User: How can a nanobody grip a mostly helical surface where glutamates and other polar groups surround a few hydrophobic side chains? Burying those groups strips away their water, so the binder has to offer something in return. The target is cytosolic carboxypeptidase 1-like protein from Boreoeutheria, possibly just one domain of it.

Target sequence: MSKLKVVSEKSLTNNSRIVGLLAQLEKINTESAESDNARYVTSKILHLAQSQEKTRREMTAKGSTGMEVLLSTLENTKDLQTTLNILCILVELVSAGKFC

Starting nanobody: EVQLVESGGGVVQPGGSLRLSCAASGFTISSAMMYWYRQAAGIERELIASIGISGGTLYADSVKGRFTISRDNSENTMYLQMNSLRAEDTGLYYCVKQLRRYELGGRIRGVWGQGTLVTVSS

Structure prediction before any mutation:
């Protein structure tokens, strides 16, 4: 009983977690120039995309801003590591992670 | 010149509703990612909702299920429908247009409206 509840809450928390990370990227895209926060946030998104099919589905789902947020960050960033993180995320979303 | 003008703010009781509007001029509202931010006194700005070029949306956990972002391209206007309002929703609400790199001229900032005040009090 408690194991099933904990798993369900972790799944829901992980879904909320990707939404929160995308919102942080949107803040960076509207409020500030380059930031170590973008590097950190994109690395966390990459980790989730690599480890969770649910995250990959959620980011590409109809009605999601996930892809647009990533592309916007890519266009605005001058940080090489942020760029590489985003490219790896995009590959994960398209290819199931074979290249990163 | 790009301009954003917010309206629809006011005083409302907890549990009430308000609809904010953001009239855009100088660009087509569907051509850019658009955002709603709010700022309470003494607190950093909070991104609460966004709508993408393709119409996809994203909400902060603090407003999900209560607020709805939308736009009417024929009116060149973005909206924020706020339901089940709470005291902590009190603040100055801004609409924001994302700038693209070529629009920045070396600056990275959005274009911000002046804000519309929402007060939720009993």
């Amino acid at each position: 009983m408690s194991k099933l509840k904990v798993v369900s809450e972790k799944s829901l928390t992980n879904n909320s977690r990707i939404v929160g990370l995308l919102a942080q990227l949107e803040k960076i895209n509207t409020e500030s120039a380059e930031s170590d926060n973008a590097r950190y946030v994109t690395s966390k998104i990459l980790h989730l995309a690599q480890s969770q099919e649910k995250t990959r589905r959620e980011m590409t789902a109809k009605g999601s801003t996930g892809m647009e947020v990533l592309l916007s960050t890519l266009e605005n960033t001058k940080d090489l590591q942020t760029t590489l993180n985003i490219l790896c995320i995009l590959v994960e979303l398209v290819s199931a992670g074979k290249f990163c | 010149e790009v301009q954003l003008v917010e309206s629809g703010g006011g005083v409302v009781q907890p549990g009430g509703s308000l609809r904010l509007s953001c009239a855009a001029s100088g660009f087509t509202i569907s051509s850019a990612m658009m955002y709603w931010y709010r700022q309470a006194a003494g607190i950093e700005r909070e991104l609460i909702a966004s709508i993408g070029i393709s119409g996809g949306t994203l909400y902060a956990d603090s407003v999900k299920g209560r607020f709805t972002i939308s736009r009417d391209n024929s009116e060149n206007t973005m909206y924020l429908q706020m339901n089940s309002l709470r005291a902590e929703d009190t603040g100055l609400y801004y609409c924001v247009k994302q700038l693209r790199r070529y629009e920045l001229g070396g600056r990275i900032r959005g274009v911000w409206g002046q804000g519309t005040l929402v007060t939720v009090s009993s």

Advisor: The starting binder hydrogen-bonds to target Glu26 through Ser50, to Glu68 through Ser54, and to Thr30 and Glu31 through Tyr37. Its Leu58 covers target Val19, Leu22 and Ala23. Numbering is sequential along each chain, with no antibody scheme. All structures and outcomes here are computed, not measured.

User: Would p.Ile53Asn with p.Gly56Leu, in CDR2, likely compromise the binder's hold?

Advisor: Yes, a weaker hold is predicted. Originally, the Ile53 backbone bonds to target Glu68, and Gly56 skims target Gly63, Ser64 and Thr65. The variant has no reliable placement, and neither edit can be blamed alone.

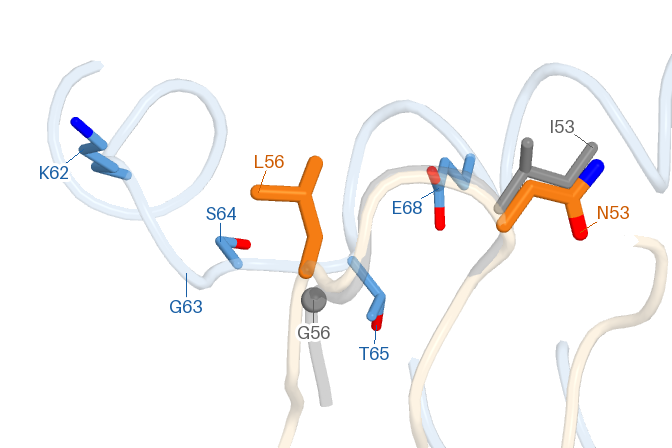
Edits p.Ile53Asn and p.Gly56Leu near target Gly63, Ser64, Thr65 and Glu68, with old side chains gray, new ones orange and target residues blue. Each close-up shows one of several predicted models, with close polar atoms joined by dashes; some don't hold up in repeat predictions, and the text doesn't count them.

User: Up, down, or flat: binding after p.Gln98Tyr in CDR3?

Advisor: Down, in the prediction. Gln98 hydrogen-bonds to target Ser72, whereas the tyrosine variant finds no convincing fit. Its ring may be too large there.

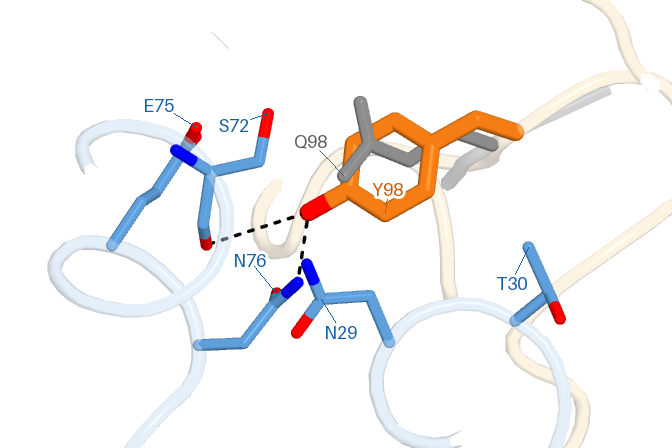
Edit p.Gln98Tyr near target Asn29, Ser72 and Asn76.

User: Does the p.Gly52Gln variant hold on more tightly?

Advisor: Seemingly not; its modelled grip loosens. Gly52 in CDR2 lies lightly against target Thr65 and Glu68. With glutamine the binder's position becomes uncertain, suggesting little room for a side chain.

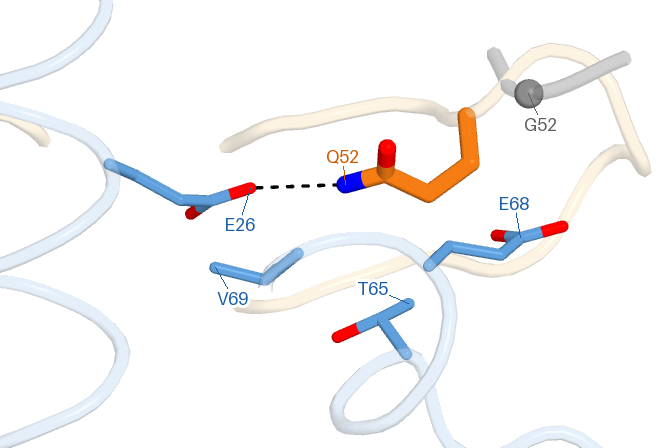
Edit p.Gly52Gln near target Glu26, Thr65 and Glu68.

User: Would p.Leu99Gly with p.Arg101Thr, in CDR3, compromise the hold?

Advisor: Yes, that is the prediction. Leu99 grazes target Asn76, while Arg101 rests against target Glu75 and bonds to its backbone. Shortening both may remove that support, but the variant's contacts are too uncertain to read.

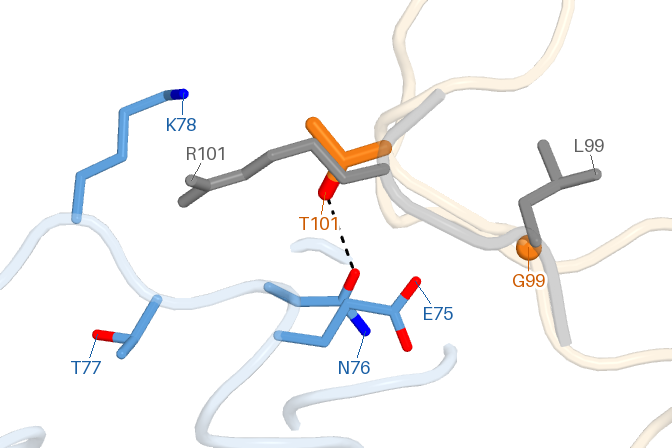
Edits p.Leu99Gly and p.Arg101Thr near target Glu75 and Asn76.

User: Up, down, or flat after p.Ile53Trp?

Advisor: Up, as computed. Tryptophan keeps the backbone bond to target Glu68, adds a side-chain hydrogen bond to it, and lies against Glu68 and Ser72. Its broad ring with an NH donor plausibly suits an acidic helix face. Binder Met33 loses its packing on Glu68, but binder Leu58, Arg101 and Trp112 gain contacts. This becomes the best design so far, on which further edits build.

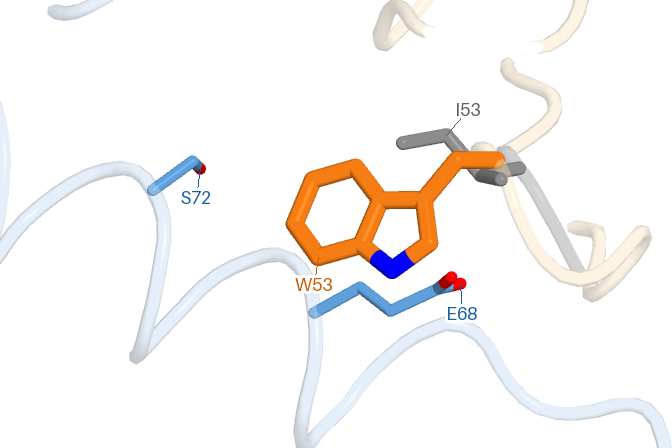
Edit p.Ile53Trp near target Glu68 and Ser72.

User: Does the p.Arg100Leu variant hold on more tightly?

Advisor: Seemingly not; its predicted grip stays similar. Arg100 in CDR3 forms a salt bridge with target Glu75, while leucine only brushes Glu75 and Asn76. The bridge may barely repay the cost of shedding water. Arginine stays.

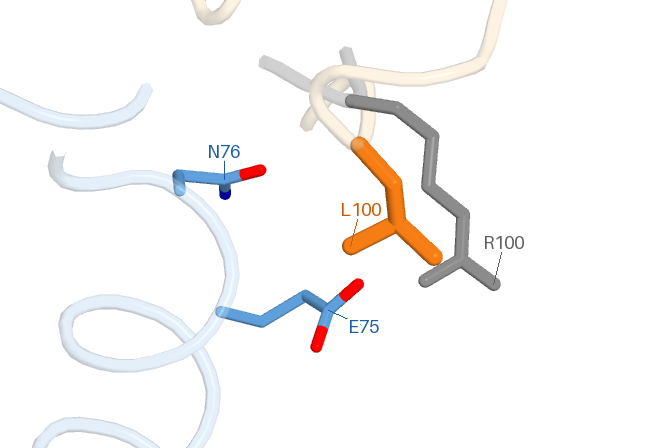
Edit p.Arg100Leu near target Glu75 and Asn76.

User: Would p.Gly110Leu in CDR3 compromise the hold?

Advisor: Yes, it is expected to. A backbone-to-backbone hydrogen bond with target Thr30 gives way to side-chain packing. The binder shifts, and its Tyr37 and Arg45 lose their links to target Glu31. Leucine is probably too bulky here.

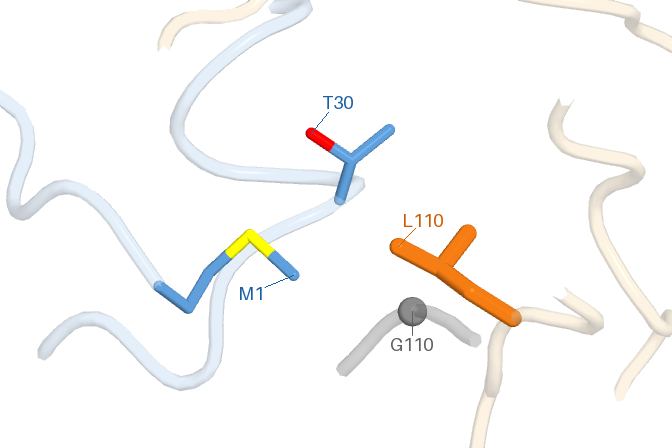
Edit p.Gly110Leu near target Met1 and Thr30.

User: Up, down, or flat after p.Val96Asn in CDR3?

Advisor: Sharply down, by prediction. Val96 sits against target Thr30, and with asparagine no dependable complex emerges. A polar amide may be a poor substitute for valine's compact nonpolar surface.

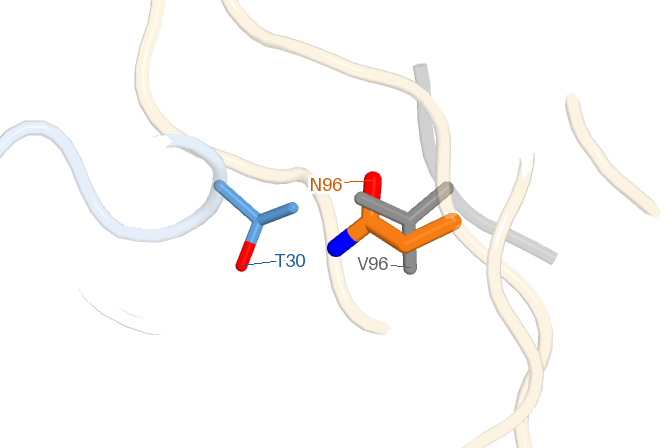
Edit p.Val96Asn near target Thr30.

User: Does the CDR2 variant with p.Gly56Asn and p.Tyr59Ile hold on more tightly?

Advisor: Seemingly not; the computed grip loosens. Where glycine made glancing contact, Asn56 bonds to target Glu68 and the Ser64 backbone. Ile59 loses tyrosine's faint touch on target Val19. Binder Trp53 and Tyr37 also lose hydrogen bonds to target Glu68 and Glu31, respectively, so losses elsewhere may outweigh the local gains.

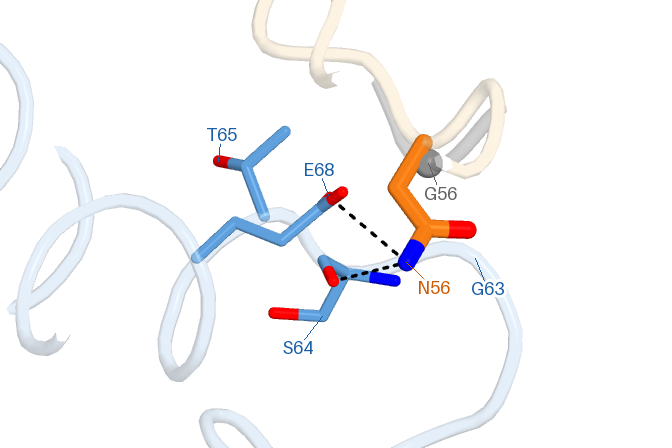
Edit p.Gly56Asn near target Gly63, Ser64, Thr65 and Glu68.

User: Would p.Gly110Ala compromise the hold?

Advisor: Unlikely; the hold is predicted to tighten greatly. Like leucine, alanine trades glycine's backbone bond for packing against target Thr30, but a methyl group seems to fit much better. Farther away, binder Tyr59 and Asp61 gain hydrogen bonds to target Asn15, although Arg45 loses its salt bridge to target Glu31 and some leucine packing goes. Ala110 joins Trp53 in the best design so far.

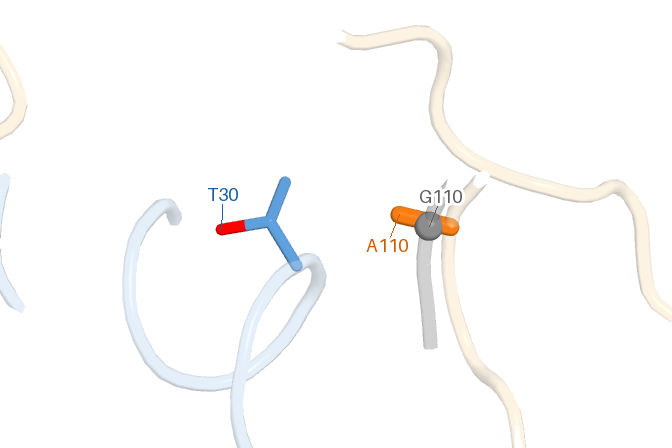
Edit p.Gly110Ala near target Thr30.

User: Up, down, or flat after p.Tyr35Thr with p.Gly52Arg?

Advisor: Far down, as modelled. Tyr35 in CDR1 spans target Glu26 and Thr30, and Gly52 lies near target Thr65 and Glu68. The variant cannot be placed with confidence. Lost ring packing, crowding by arginine, or both could be responsible.

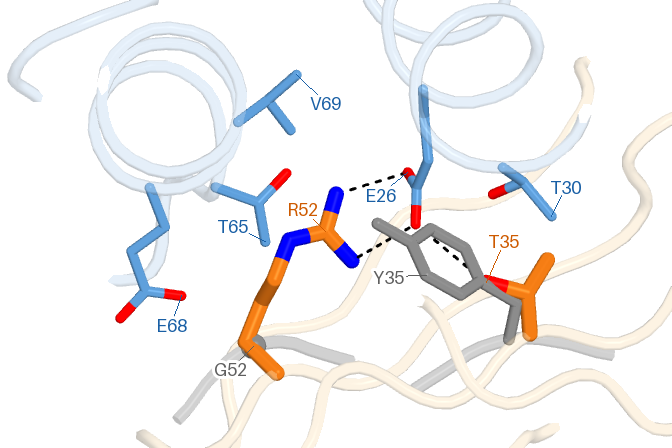
Edits p.Tyr35Thr and p.Gly52Arg near target Glu26, Thr30, Thr65 and Glu68.

User: Does the CDR2 variant with p.Ser50Ile and p.Gly55Ala hold on more tightly?

Advisor: Seemingly not; its predicted grip is far looser. Isoleucine replaces serine's hydrogen bond to target Glu26 with nonpolar contact, probably a poor match for a carboxylate, even though binder Tyr35 now bonds to it. Ala55 loses glycine's slight contact with target Glu68, and binder Tyr59 and Lys64 lose bonds to target Asn15. The edits' effects cannot be separated.

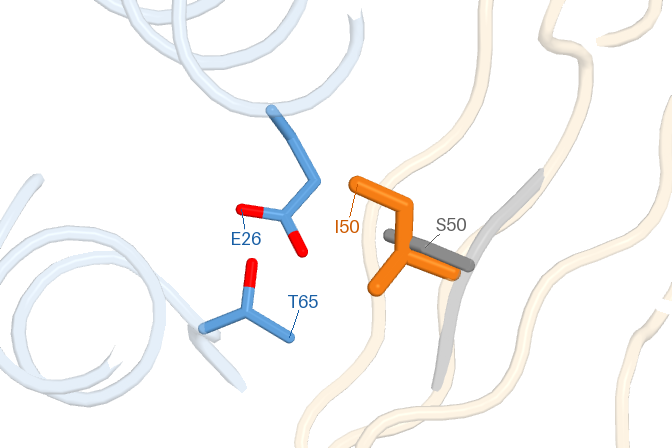
Edit p.Ser50Ile near target Glu26 and Thr65.

User: Would p.Leu104Met with p.Arg107Phe, in CDR3, compromise the hold?

Advisor: Unlikely; a tighter hold is expected. Met104 settles against target Asn76, which leucine hardly reaches, perhaps because methionine is longer and more flexible. Position 107 stays peripheral, grazing target Ser32 instead of Ala33. Binder Arg101 gains hydrogen bonds to target Glu75 and Thr77, while Arg109 loses packing on target Ser32. Both edits enter the best design so far, with neither credited alone.

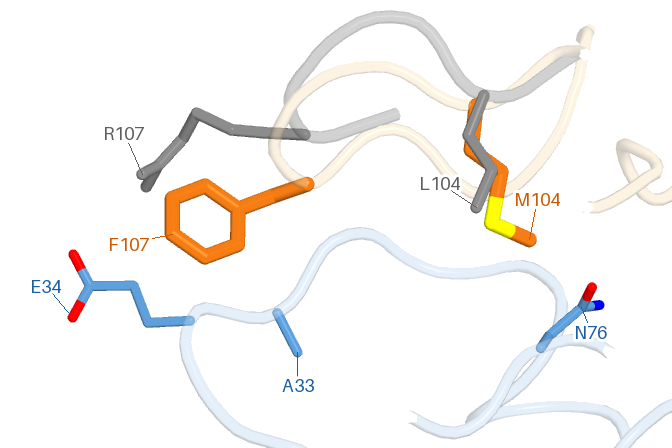
Edits p.Leu104Met and p.Arg107Phe near target Ala33, Glu34 and Asn76.

User: Up, down, or flat after p.Ile108Thr in CDR3?

Advisor: Flat, by prediction. Isoleucine scarcely meets target Ser32 and threonine has no lasting contact, so little seems to be at stake. Ile108 stays.

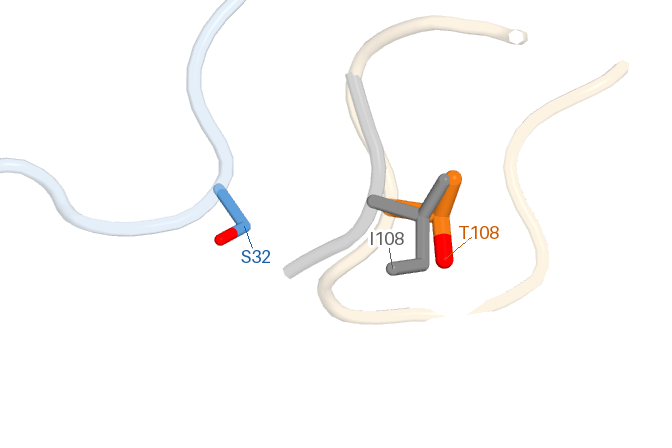
Edit p.Ile108Thr near target Ser32.

User: Does the CDR3 variant with p.Val96His and p.Gly106Trp hold on more tightly?

Advisor: Seemingly not; its computed grip loosens greatly. Val96 rests on target Thr30 and Gly106 just reaches target Lys78, but enlarging both leaves no trustworthy arrangement. This fits a need for valine at 96, though tryptophan may also contribute.

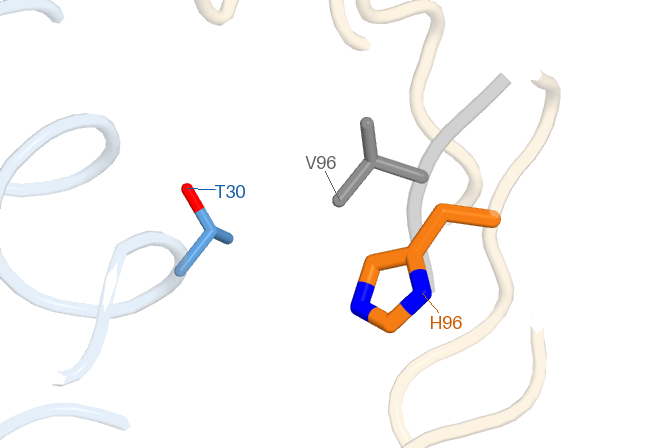
Edit p.Val96His near target Thr30.

User: Would p.Ser54Arg in CDR2 compromise the hold?

Advisor: Unlikely; the predicted hold stays about the same. The backbone bond to target Glu68 survives, while serine's side-chain bond is exchanged for packing. No salt bridge appears despite the opposite charges, and Ser54 stays.

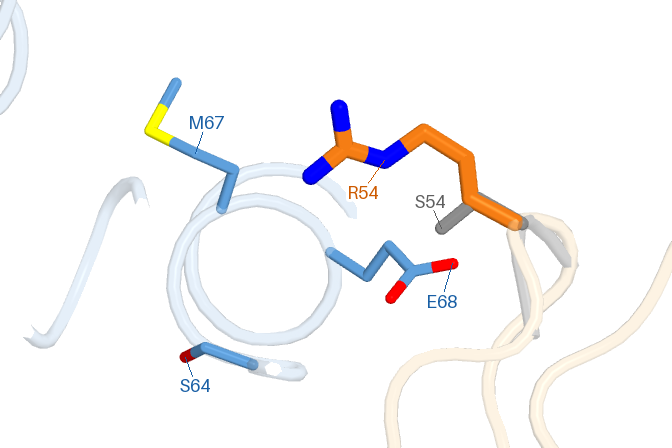
Edit p.Ser54Arg near target Ser64, Met67 and Glu68.

User: Up, down, or flat after p.Gly52His with p.Leu99Thr?

Advisor: Down, as computed. His52 bonds to target Glu26 and presses on Thr65 and Glu68, which glycine only skims. However, binder Thr57 loses its backbone bond to target Gly63, and Leu58 its packing on target Val19 and Leu22, as if histidine displaces CDR2. Thr99 also lacks leucine's backbone bond to target Asn76, so either edit could matter.

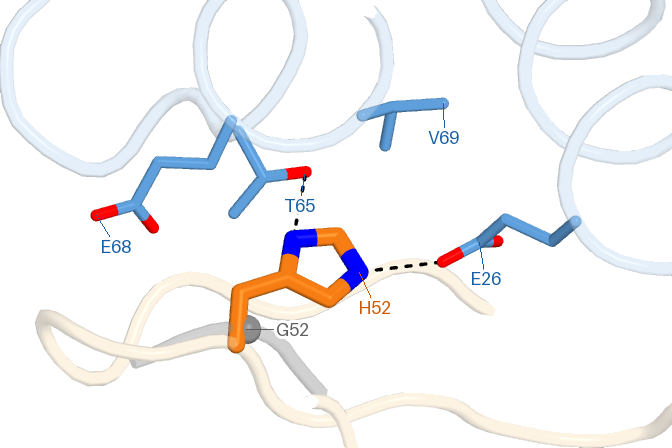
Edit p.Gly52His near target Glu26, Thr65 and Glu68.

User: Does the p.Gly55Thr variant hold on more tightly?

Advisor: Seemingly not; the modelled grip loosens. Both residues merely graze target Glu68, so local contacts do not explain it. Binder Tyr59 and Asp61 lose contacts around target Asn14 and Asn15, perhaps because the loop relies on glycine's backbone freedom.

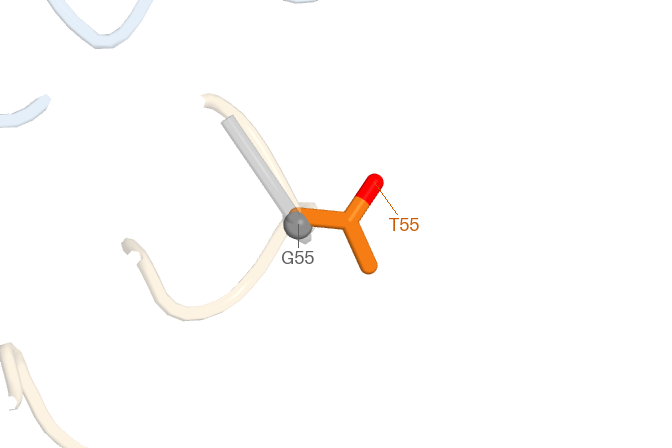
Edit p.Gly55Thr, with no target residue near enough to be drawn.

User: Would the reversal p.Ala110Gly compromise the hold?

Advisor: Yes, severely, according to the prediction. Glycine regains its backbone bond to target Thr30 but gives up the methyl packing. Some contacts appear elsewhere, while binder Lys64 and Arg101 lose bonds to target Asn15 and Glu75, respectively. This supports the value of alanine, which stays.

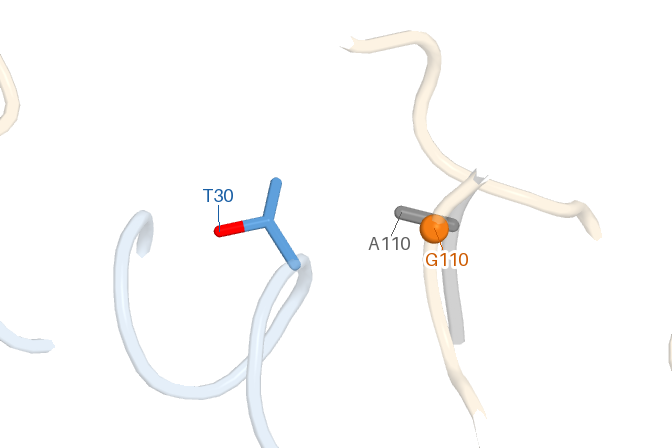
Edit p.Ala110Gly near target Thr30.

User: Which design is best overall?

Advisor: It carries p.Ile53Trp, p.Leu104Met, p.Arg107Phe and p.Gly110Ala. It is predicted to bind far better than the start, with a confidently modelled interface.

Final sequence: EVQLVESGGGVVQPGGSLRLSCAASGFTISSAMMYWYRQAAGIERELIASIGWSGGTLYADSVKGRFTISRDNSENTMYLQMNSLRAEDTGLYYCVKQLRRYEMGGFIRAVWGQGTLVTVSS

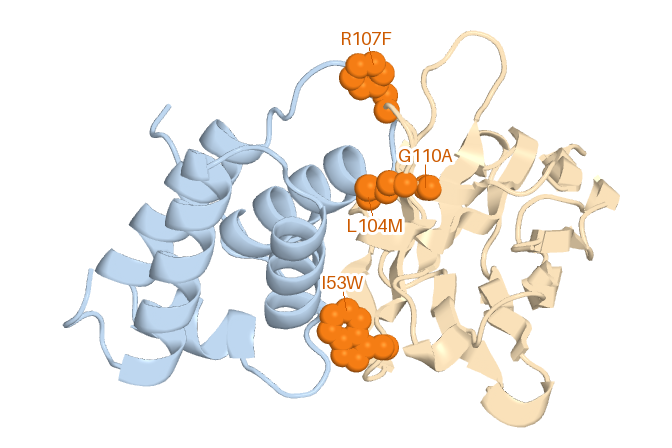
The whole final complex, with the target pale blue, the binder pale orange and side chains that differ from the start as orange spheres.

User: What does this target want from a binder?

Advisor: The predictions favor closely fitted packing around target Thr30, from small nonpolar Val96 and Ala110 alongside the rings of Tyr35 and Tyr37. At target Glu68 they favor broad Trp53, whose packing and backbone bond persist in the final model although its side-chain bond does not.

The favored design also offers Ser50's hydroxyl to target Glu26, Leu58 to the hydrophobic patch, and hydrogen bonds from Tyr59, Asp61 and Lys64 to target Asn15. It keeps Gln98 against target Asn29, and sets long Arg101 and Met104 along target Glu75 to Thr77. The evidence for Tyr35, Ser50, Arg101 and Met104 comes from paired edits.

The predictions argue against enlarging binder glycines 52 and 55, and perhaps 56, and against asparagine at 96, tyrosine at 98, or either glycine or leucine at 110. Arginine at 54 or 100 brings no clear advantage despite the nearby glutamates, suggesting that fit matters more here than opposite charge.